Mutations in a minibinder directed at a Guyparkeria DUF2173 family protein

The target was a DUF2173 family protein from unclassified Guyparkeria, possibly one domain of it.

Target sequence: MSDLKTLSSMPGTVAAFQFDEEGRFEDAVITDDVVIDRDTLDLLGHLCVANMAIGAMQARGWEGMSDVKGFYPVQGFTFVGLDWSAVSRGHQGVVLSNDKADFDAAYKALAG

Starting minibinder sequence: MRRRRFKVRLHPWNDDNRIMIEITDEDDDDDDTTIYIEWHAKDPVSSLSEESAEKLESSVDADAVEAIFELLFDILR

Here is the predicted structure of the unmutated complex.
Amino acid sequence: MSDLKTLSSMPGTVAAFQFDEEGRFEDAVITDDVVIDRDTLDLLGHLCVANMAIGAMQARGWEGMSDVKGFYPVQGFTFVGLDWSAVSRGHQGVVLSNDKADFDAAYKALAG
Amino acid sequence: MRRRRFKVRLHPWNDDNRIMIEITDEDDDDDDTTIYIEWHAKDPVSSLSEESAEKLESSVDADAVEAIFELLFDILR
Repeated sequence: MSDLKTLSSMPGTVAAFQFDEEGRFEDAVITDDVVIDRDTLDLLGHLCVANMAIGAMQARGWEGMSDVKGFYPVQGFTFVGLDWSAVSRGHQGVVLSNDKADFDAAYKALAG
Repeated sequence: MRRRRFKVRLHPWNDDNRIMIEITDEDDDDDDTTIYIEWHAKDPVSSLSEESAEKLESSVDADAVEAIFELLFDILR
């Protein structure tokens, strides 16, 4: 697990957050509380867990129907919206402003 | 409200460890906006033919992806 303060220092970071195995909020460093708050991060944590489960299911299915390996395990994800994005890995995530974000750097930083 | 339609793309030439699902509004006349979900595998996925990629793309559970995407989009925009 990476340090939330270090994660929050990356360009464009609105929040760095941490959640438990079910997606329940544990901790965050929020740099722009007009954009996002703790209640929203709790919902987001649950969605991170749900999205990982969907990705894992698809990855296993793909390996079962093809002779290509490497889809499973799914390690994390990136969601890109219109203005805001989220990158998640393990039990941590970051919310980023699209105009400043470096998604590859964010994903790498979450590796710890 | 109109339901978004998904256009699914794998990146068969991408030797990164990524699985990309690109979301496009099929009724939209402006197609320069890209919103998406990308899952990251632990190891690089190599040597995926275009034919295999199309088969895998057609097997995606669109209802599940649409549901989770809409929830994420409602929160993050």

All structures and binding outcomes described here were computed predictions, not measurements.

The first design combined I19->L, in the binder's second strand against target W62 and F71, with I35->L, in its third strand against target G81 and L82. The pair was predicted to be neutral, and the parent sequence was kept. Both leucines retained these contacts, suggesting tolerance of either isomer.

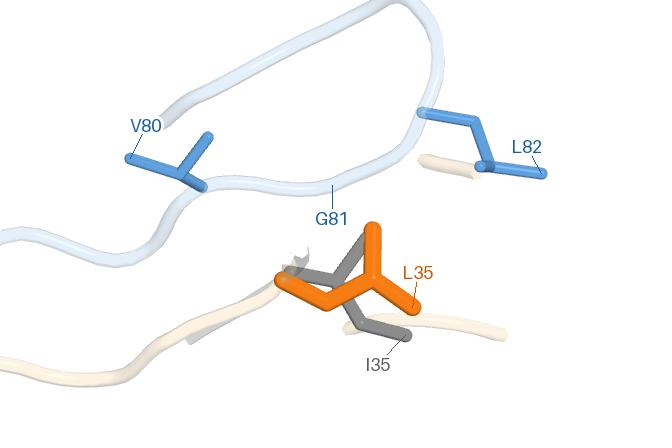
I35->L beside target V80, G81 and L82, with the old side chain gray, the new one orange and target residues blue. These views use one predicted model apiece and draw its polar contacts as dashes; a bond that most other predictions lack is treated as absent in the text.

In the binder's second helix, I68->D replaced a contact with target L47, N51 and I54, and L72->Y one with target L47 and F79. The predicted verdict for binding was impairment. No reliable complex emerged, perhaps because this largely nonpolar surface accommodated charge or extra bulk poorly.

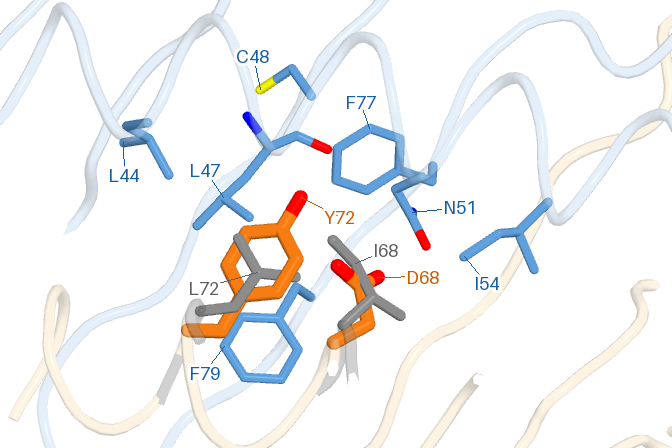
L72->Y and I68->D near target L47, N51, I54 and F79.

The same two contacts were then altered by I68->Y and L72->D. The target was predicted to be bound less well than by the parent sequence. Y68 reached only target I54, while D72 hydrogen-bonded to target N51 but remained against L47 and F79, where burying a carboxylate was probably costly.

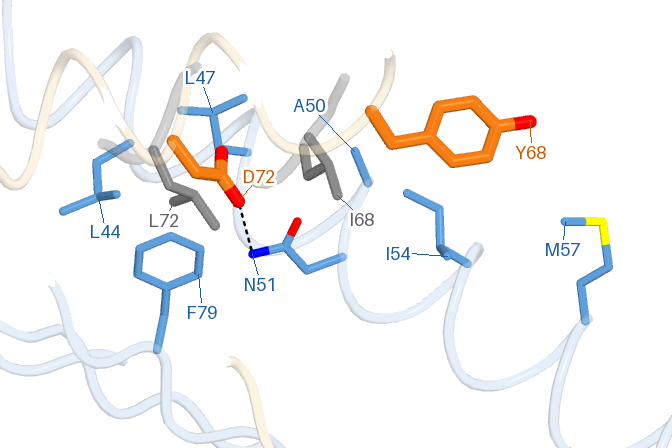
L72->D and I68->Y near target L47, N51, I54 and F79.

Also in that helix, V65->A shortened a residue that grazed target I54, and I68->V trimmed the contact with target L47, N51 and I54. This was probably a worse binder. A65 still grazed target I54, but V68 no longer reached L47, suggesting that isoleucine's extra carbon mattered.

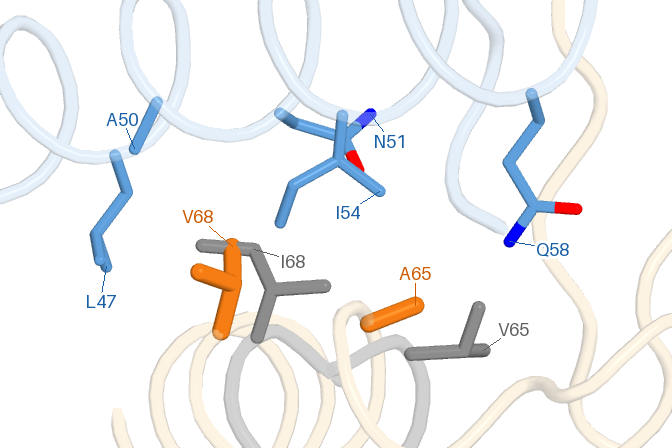
I68->V and V65->A near target L47, N51 and I54.

F69->R replaced a second-helix ring lying against target F79, and R77->M changed the terminal residue, whose backbone bonded to target L82 and D83. Predicted binding was greatly impaired, and the binder could not be placed reliably. Since backbone bonds need no particular side chain, the charge at 69 was the likelier cause.

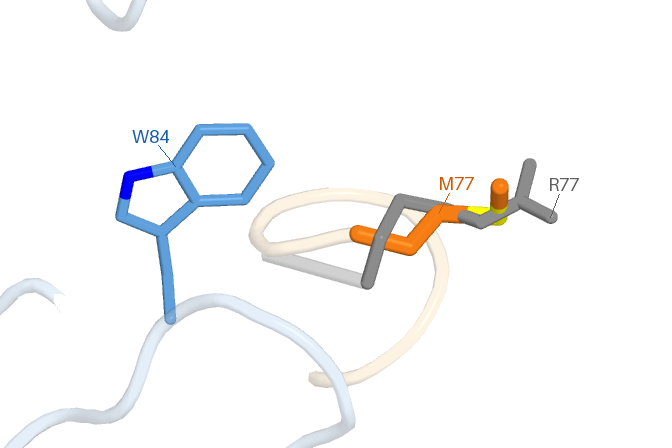
R77->M beside target W84.

In the loop after the third strand, A41->F enlarged a residue touching target F71, and D43->A replaced one skirting target G70. The target was predicted to be bound better, and this design became the parent sequence. F41 reached target A59, W62, F71 and V74, plausibly filling a hydrophobic pocket. A43 settled against target G70 and F71 with a backbone hydrogen bond to G70, so either mutation could have contributed.

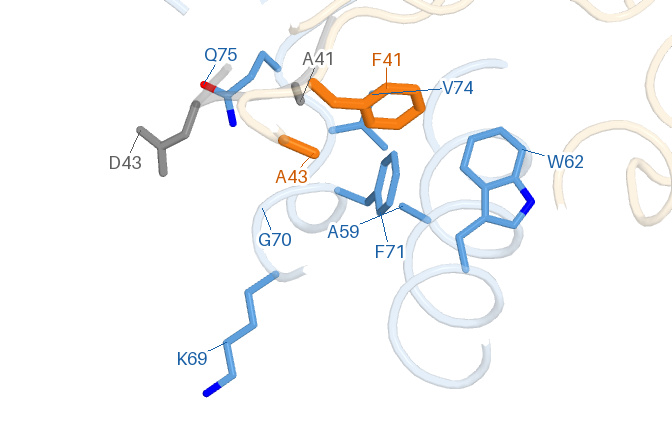
A41->F and D43->A near target A59, W62, G70, F71 and V74.

Next, F41->R replaced that ring, L10->E altered a first-strand contact with target W62, and L48->A shortened a loop contact with target V68. This was predicted to be a far worse binder. R41 kept only target F71, E10 and A48 made no stable contact, and binder A43 lost its hold. The combined loss of nonpolar contact probably explained the decline.

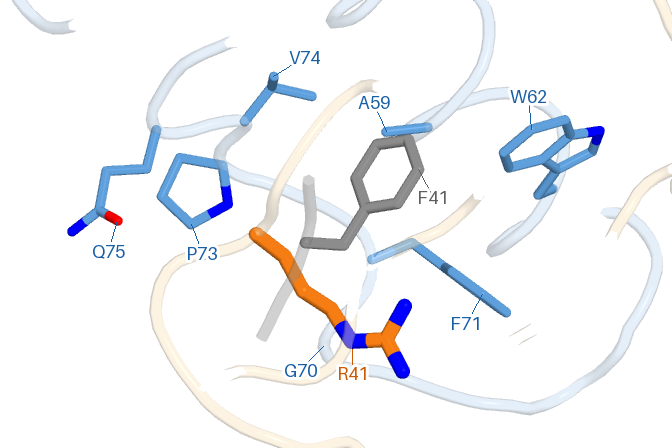
F41->R near target A59, W62, F71 and V74.

The loop mutations A43->P and L48->D changed residues touching target G70 and F71, and target V68, respectively. The computed verdict was impairment. Proline, which has no amide hydrogen to donate, lost the backbone bond to target G70, and D48 left target V68. Either loss could have loosened the loop.

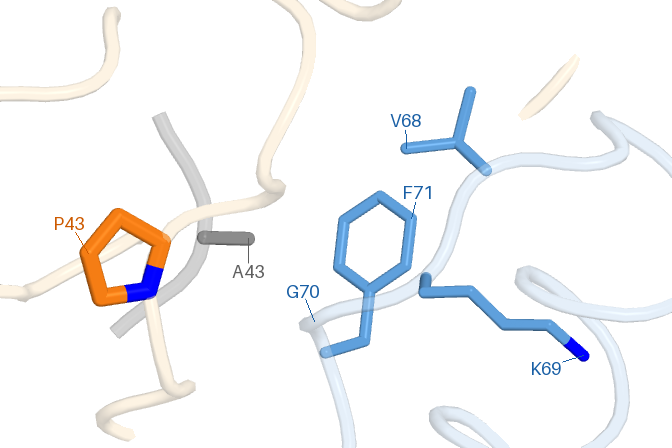
A43->P beside target V68, K69, G70 and F71.

W39->Y changed a third-strand residue that touched target N51, I54, G55, V74 and F77 and bonded to the N51 backbone. With it came V60->L, in a loop grazing target Q58 and W62, and V65->Y, at a helical position without stable contact. Predicted binding improved, and all three entered the parent sequence. Y39 hydrogen-bonded to target N51 and gave up I54, which Y65 covered while bonding to target Q58. L60 remained peripheral, so the tyrosines, each offering a ring and a hydroxyl, were the likelier contributors.

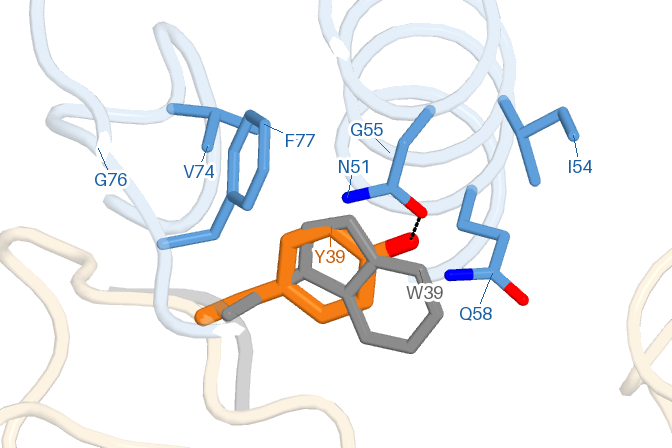
W39->Y near target N51, I54, G55, V74 and F77.

F41->Y added a hydroxyl to the ring against target W62, F71 and V74, while L56->I altered a first-helix contact with target W62, M65 and F71. This was probably a neutral change and was not retained. Y41 lost target W62 and I56 lost M65, but both kept F71, and the remaining nonpolar contact apparently sufficed.

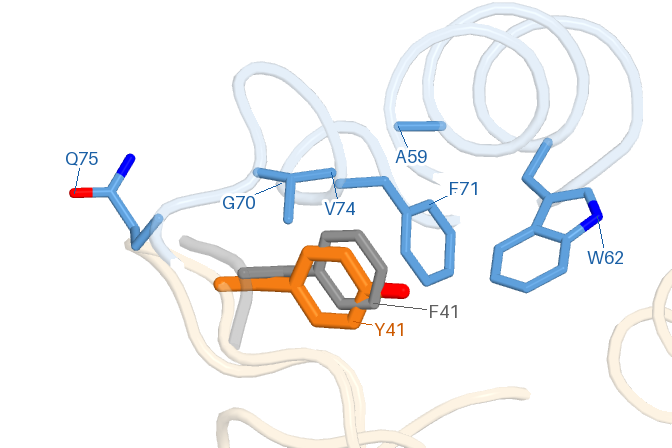
F41->Y near target W62, F71 and V74.

Another design combined two third-strand mutations, I35->V beside target V80 and G81 and E38->Y at a backbone pairing with target T78, with I75->V, a second-helix contact with target T40, L43 and L44. No change in binding was predicted, and the parent sequence stood. The valines preserved their contacts, and Y38 kept the pairing while adding contact with target T78 and V80, to no evident benefit.

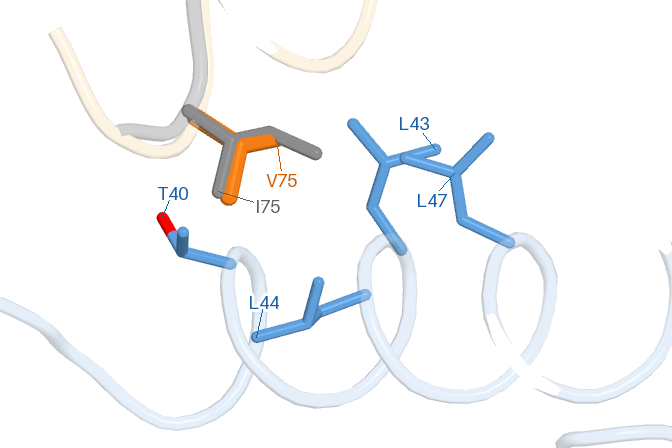
I75->V near target T40, L43, L44 and L47.

L56->I, against target W62, M65 and F71, was then joined by two loop mutations: V45->D, at a position without stable contact, and S47->D, at one grazing target D67 and V68. The target was predicted to be bound less well. D45 gained hydrogen bonds to target K69, but I56 lost F71 and binder S59 lost its bond to target W62. Those losses may have outweighed the gain.

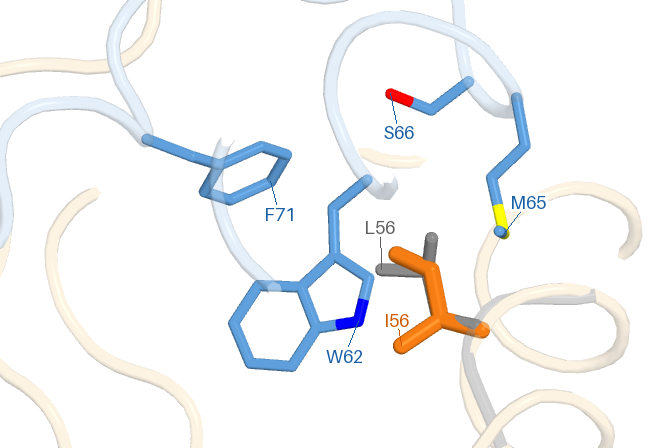
L56->I near target W62, M65, S66 and F71.

F41->W enlarged the ring against target W62, F71 and V74, and I75->M lengthened the residue against target T40, L43 and L44. This was probably a worse binder. Both kept their partners and W41 added target A59, so the contacts did not explain the decline.

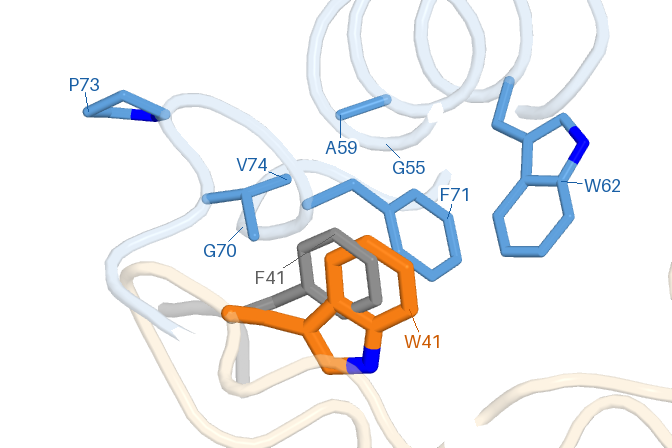
F41->W near target A59, W62, F71 and V74.

E38->T changed the strand residue paired with target T78, and S47->Y the loop residue skirting target D67 and V68. The predicted verdict was no change, and neither was kept. T38 preserved the pairing and Y47 stayed marginal, suggesting that neither side chain mattered much.

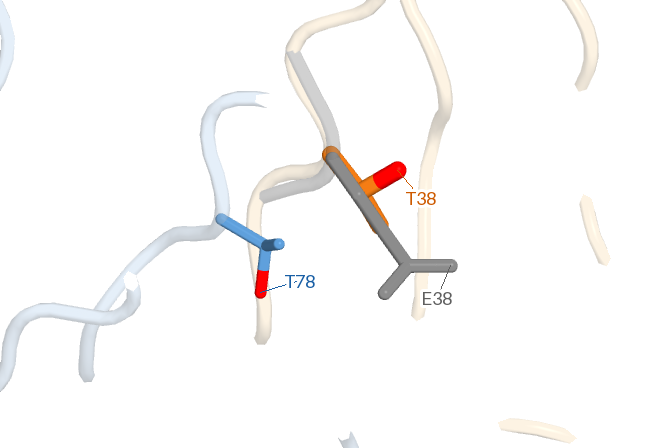
E38->T beside target T78.

I37->R replaced a third-strand contact with target F79, and L56->F enlarged the helical contact with target W62, M65 and F71. The target was predicted to be bound far less well, and no dependable complex was obtained. A charge against target F79 or crowding near W62 could have been responsible.

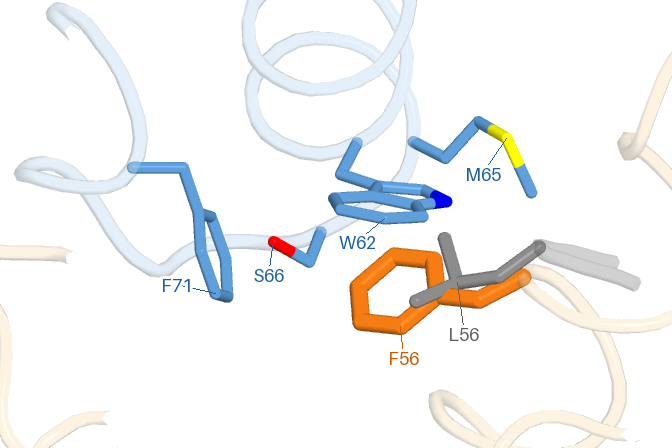
L56->F near target W62, M65, S66 and F71.

L56->A cut back that same helical contact, together with L60->F, which grazed target Q58 and W62, and A64->W, a second-helix position grazing target I54. This was probably a worse binder. F60 engaged both its neighbours, and W64 spread over target L47, A50, N51 and I54. However, A56 kept only target W62, binder Y65 lost target I54, and binder S59 lost its hydrogen bond, so the added rings apparently failed to compensate.

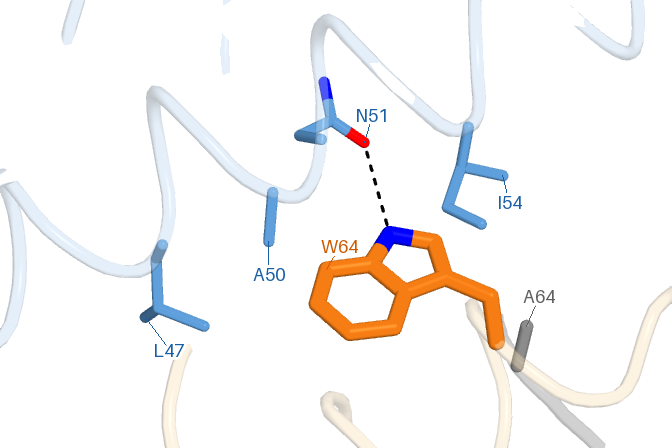
A64->W near target L47, A50, N51 and I54.

Y39->N removed the strand's ring from target N51, G55, V74 and F77, and S59->K replaced a first-helix residue that bonded to target W62 and touched M65. The computed verdict was impairment. N39 retained only a hydrogen bond to target N51, and K59 only the M65 contact. Losing the ring, the serine's bond or both probably accounted for this.

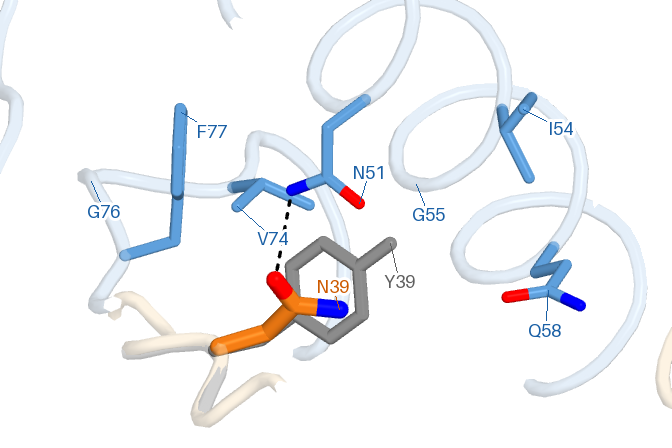
Y39->N near target N51, G55, V74 and F77.

S47->D, in the loop skirting target D67 and V68, was paired with L71->D, a second-helix contact with target L47. The target was predicted to be bound better, and both were carried forward. D47 remained marginal and D71 lay against target L43 and L47, which did not explain the gain. It may have been indirect, since binder P44 newly touched target V68 and binder S49 bonded to target D67.

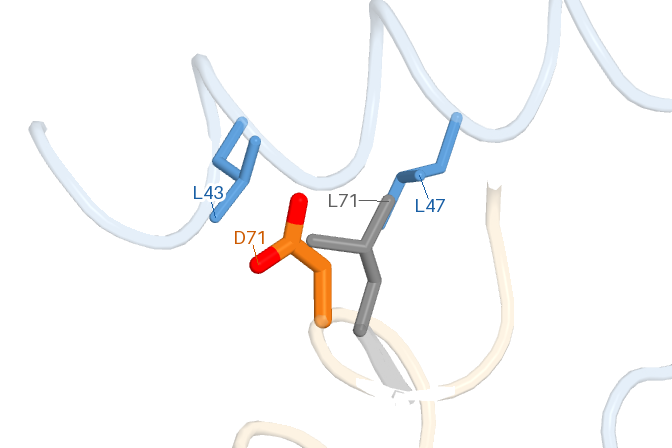
L71->D beside target L43 and L47.

This design was the best overall and was predicted to bind far better than the starting sequence. It carried W39->Y, A41->F, D43->A, S47->D, V60->L, V65->Y and L71->D.

Final sequence: MRRRRFKVRLHPWNDDNRIMIEITDEDDDDDDTTIYIEYHFKAPVSDLSEESAEKLESSLDADAYEAIFEDLFDILR

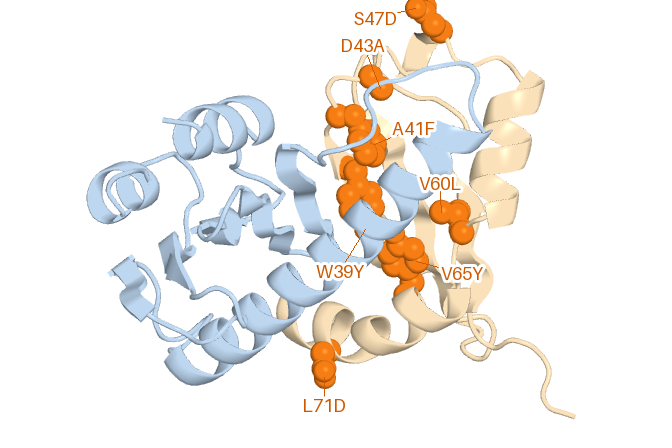
The final complex, with the target pale blue, the binder pale orange and side chains differing from the start as orange spheres.

Taken together, the predictions favored a binder whose strand paired through the backbone of residues 36, 38 and 40 with the target strand from Q75 to V80, with nonpolar contact on both flanks. On one flank, target W62, M65, F71 and V74 suited phenylalanine or tyrosine at binder position 41 and a medium aliphatic residue at 56, supported by A43, L48 and the hydrogen bond from S59. On the other, target L47 and F79 suited I37, I68 and L72, while target T40, L43 and L44 accepted isoleucine or valine at 75. Tyrosines at 39 and 65 matched the partly polar surface around target N51, I54 and Q58. Side chains at 35, 38 and 47 appeared more permissive.

The predictions disfavored designs with charge at 37, 41, 68, 69 or 72, proline at 43, tryptophan at 41, or smaller residues at 39, 48, 56 or 68, although each was tested only alongside other mutations. Aspartate at 71 showed that charge could be accepted at some contacts, and added contacts elsewhere did not reliably make up for disturbing the nonpolar core.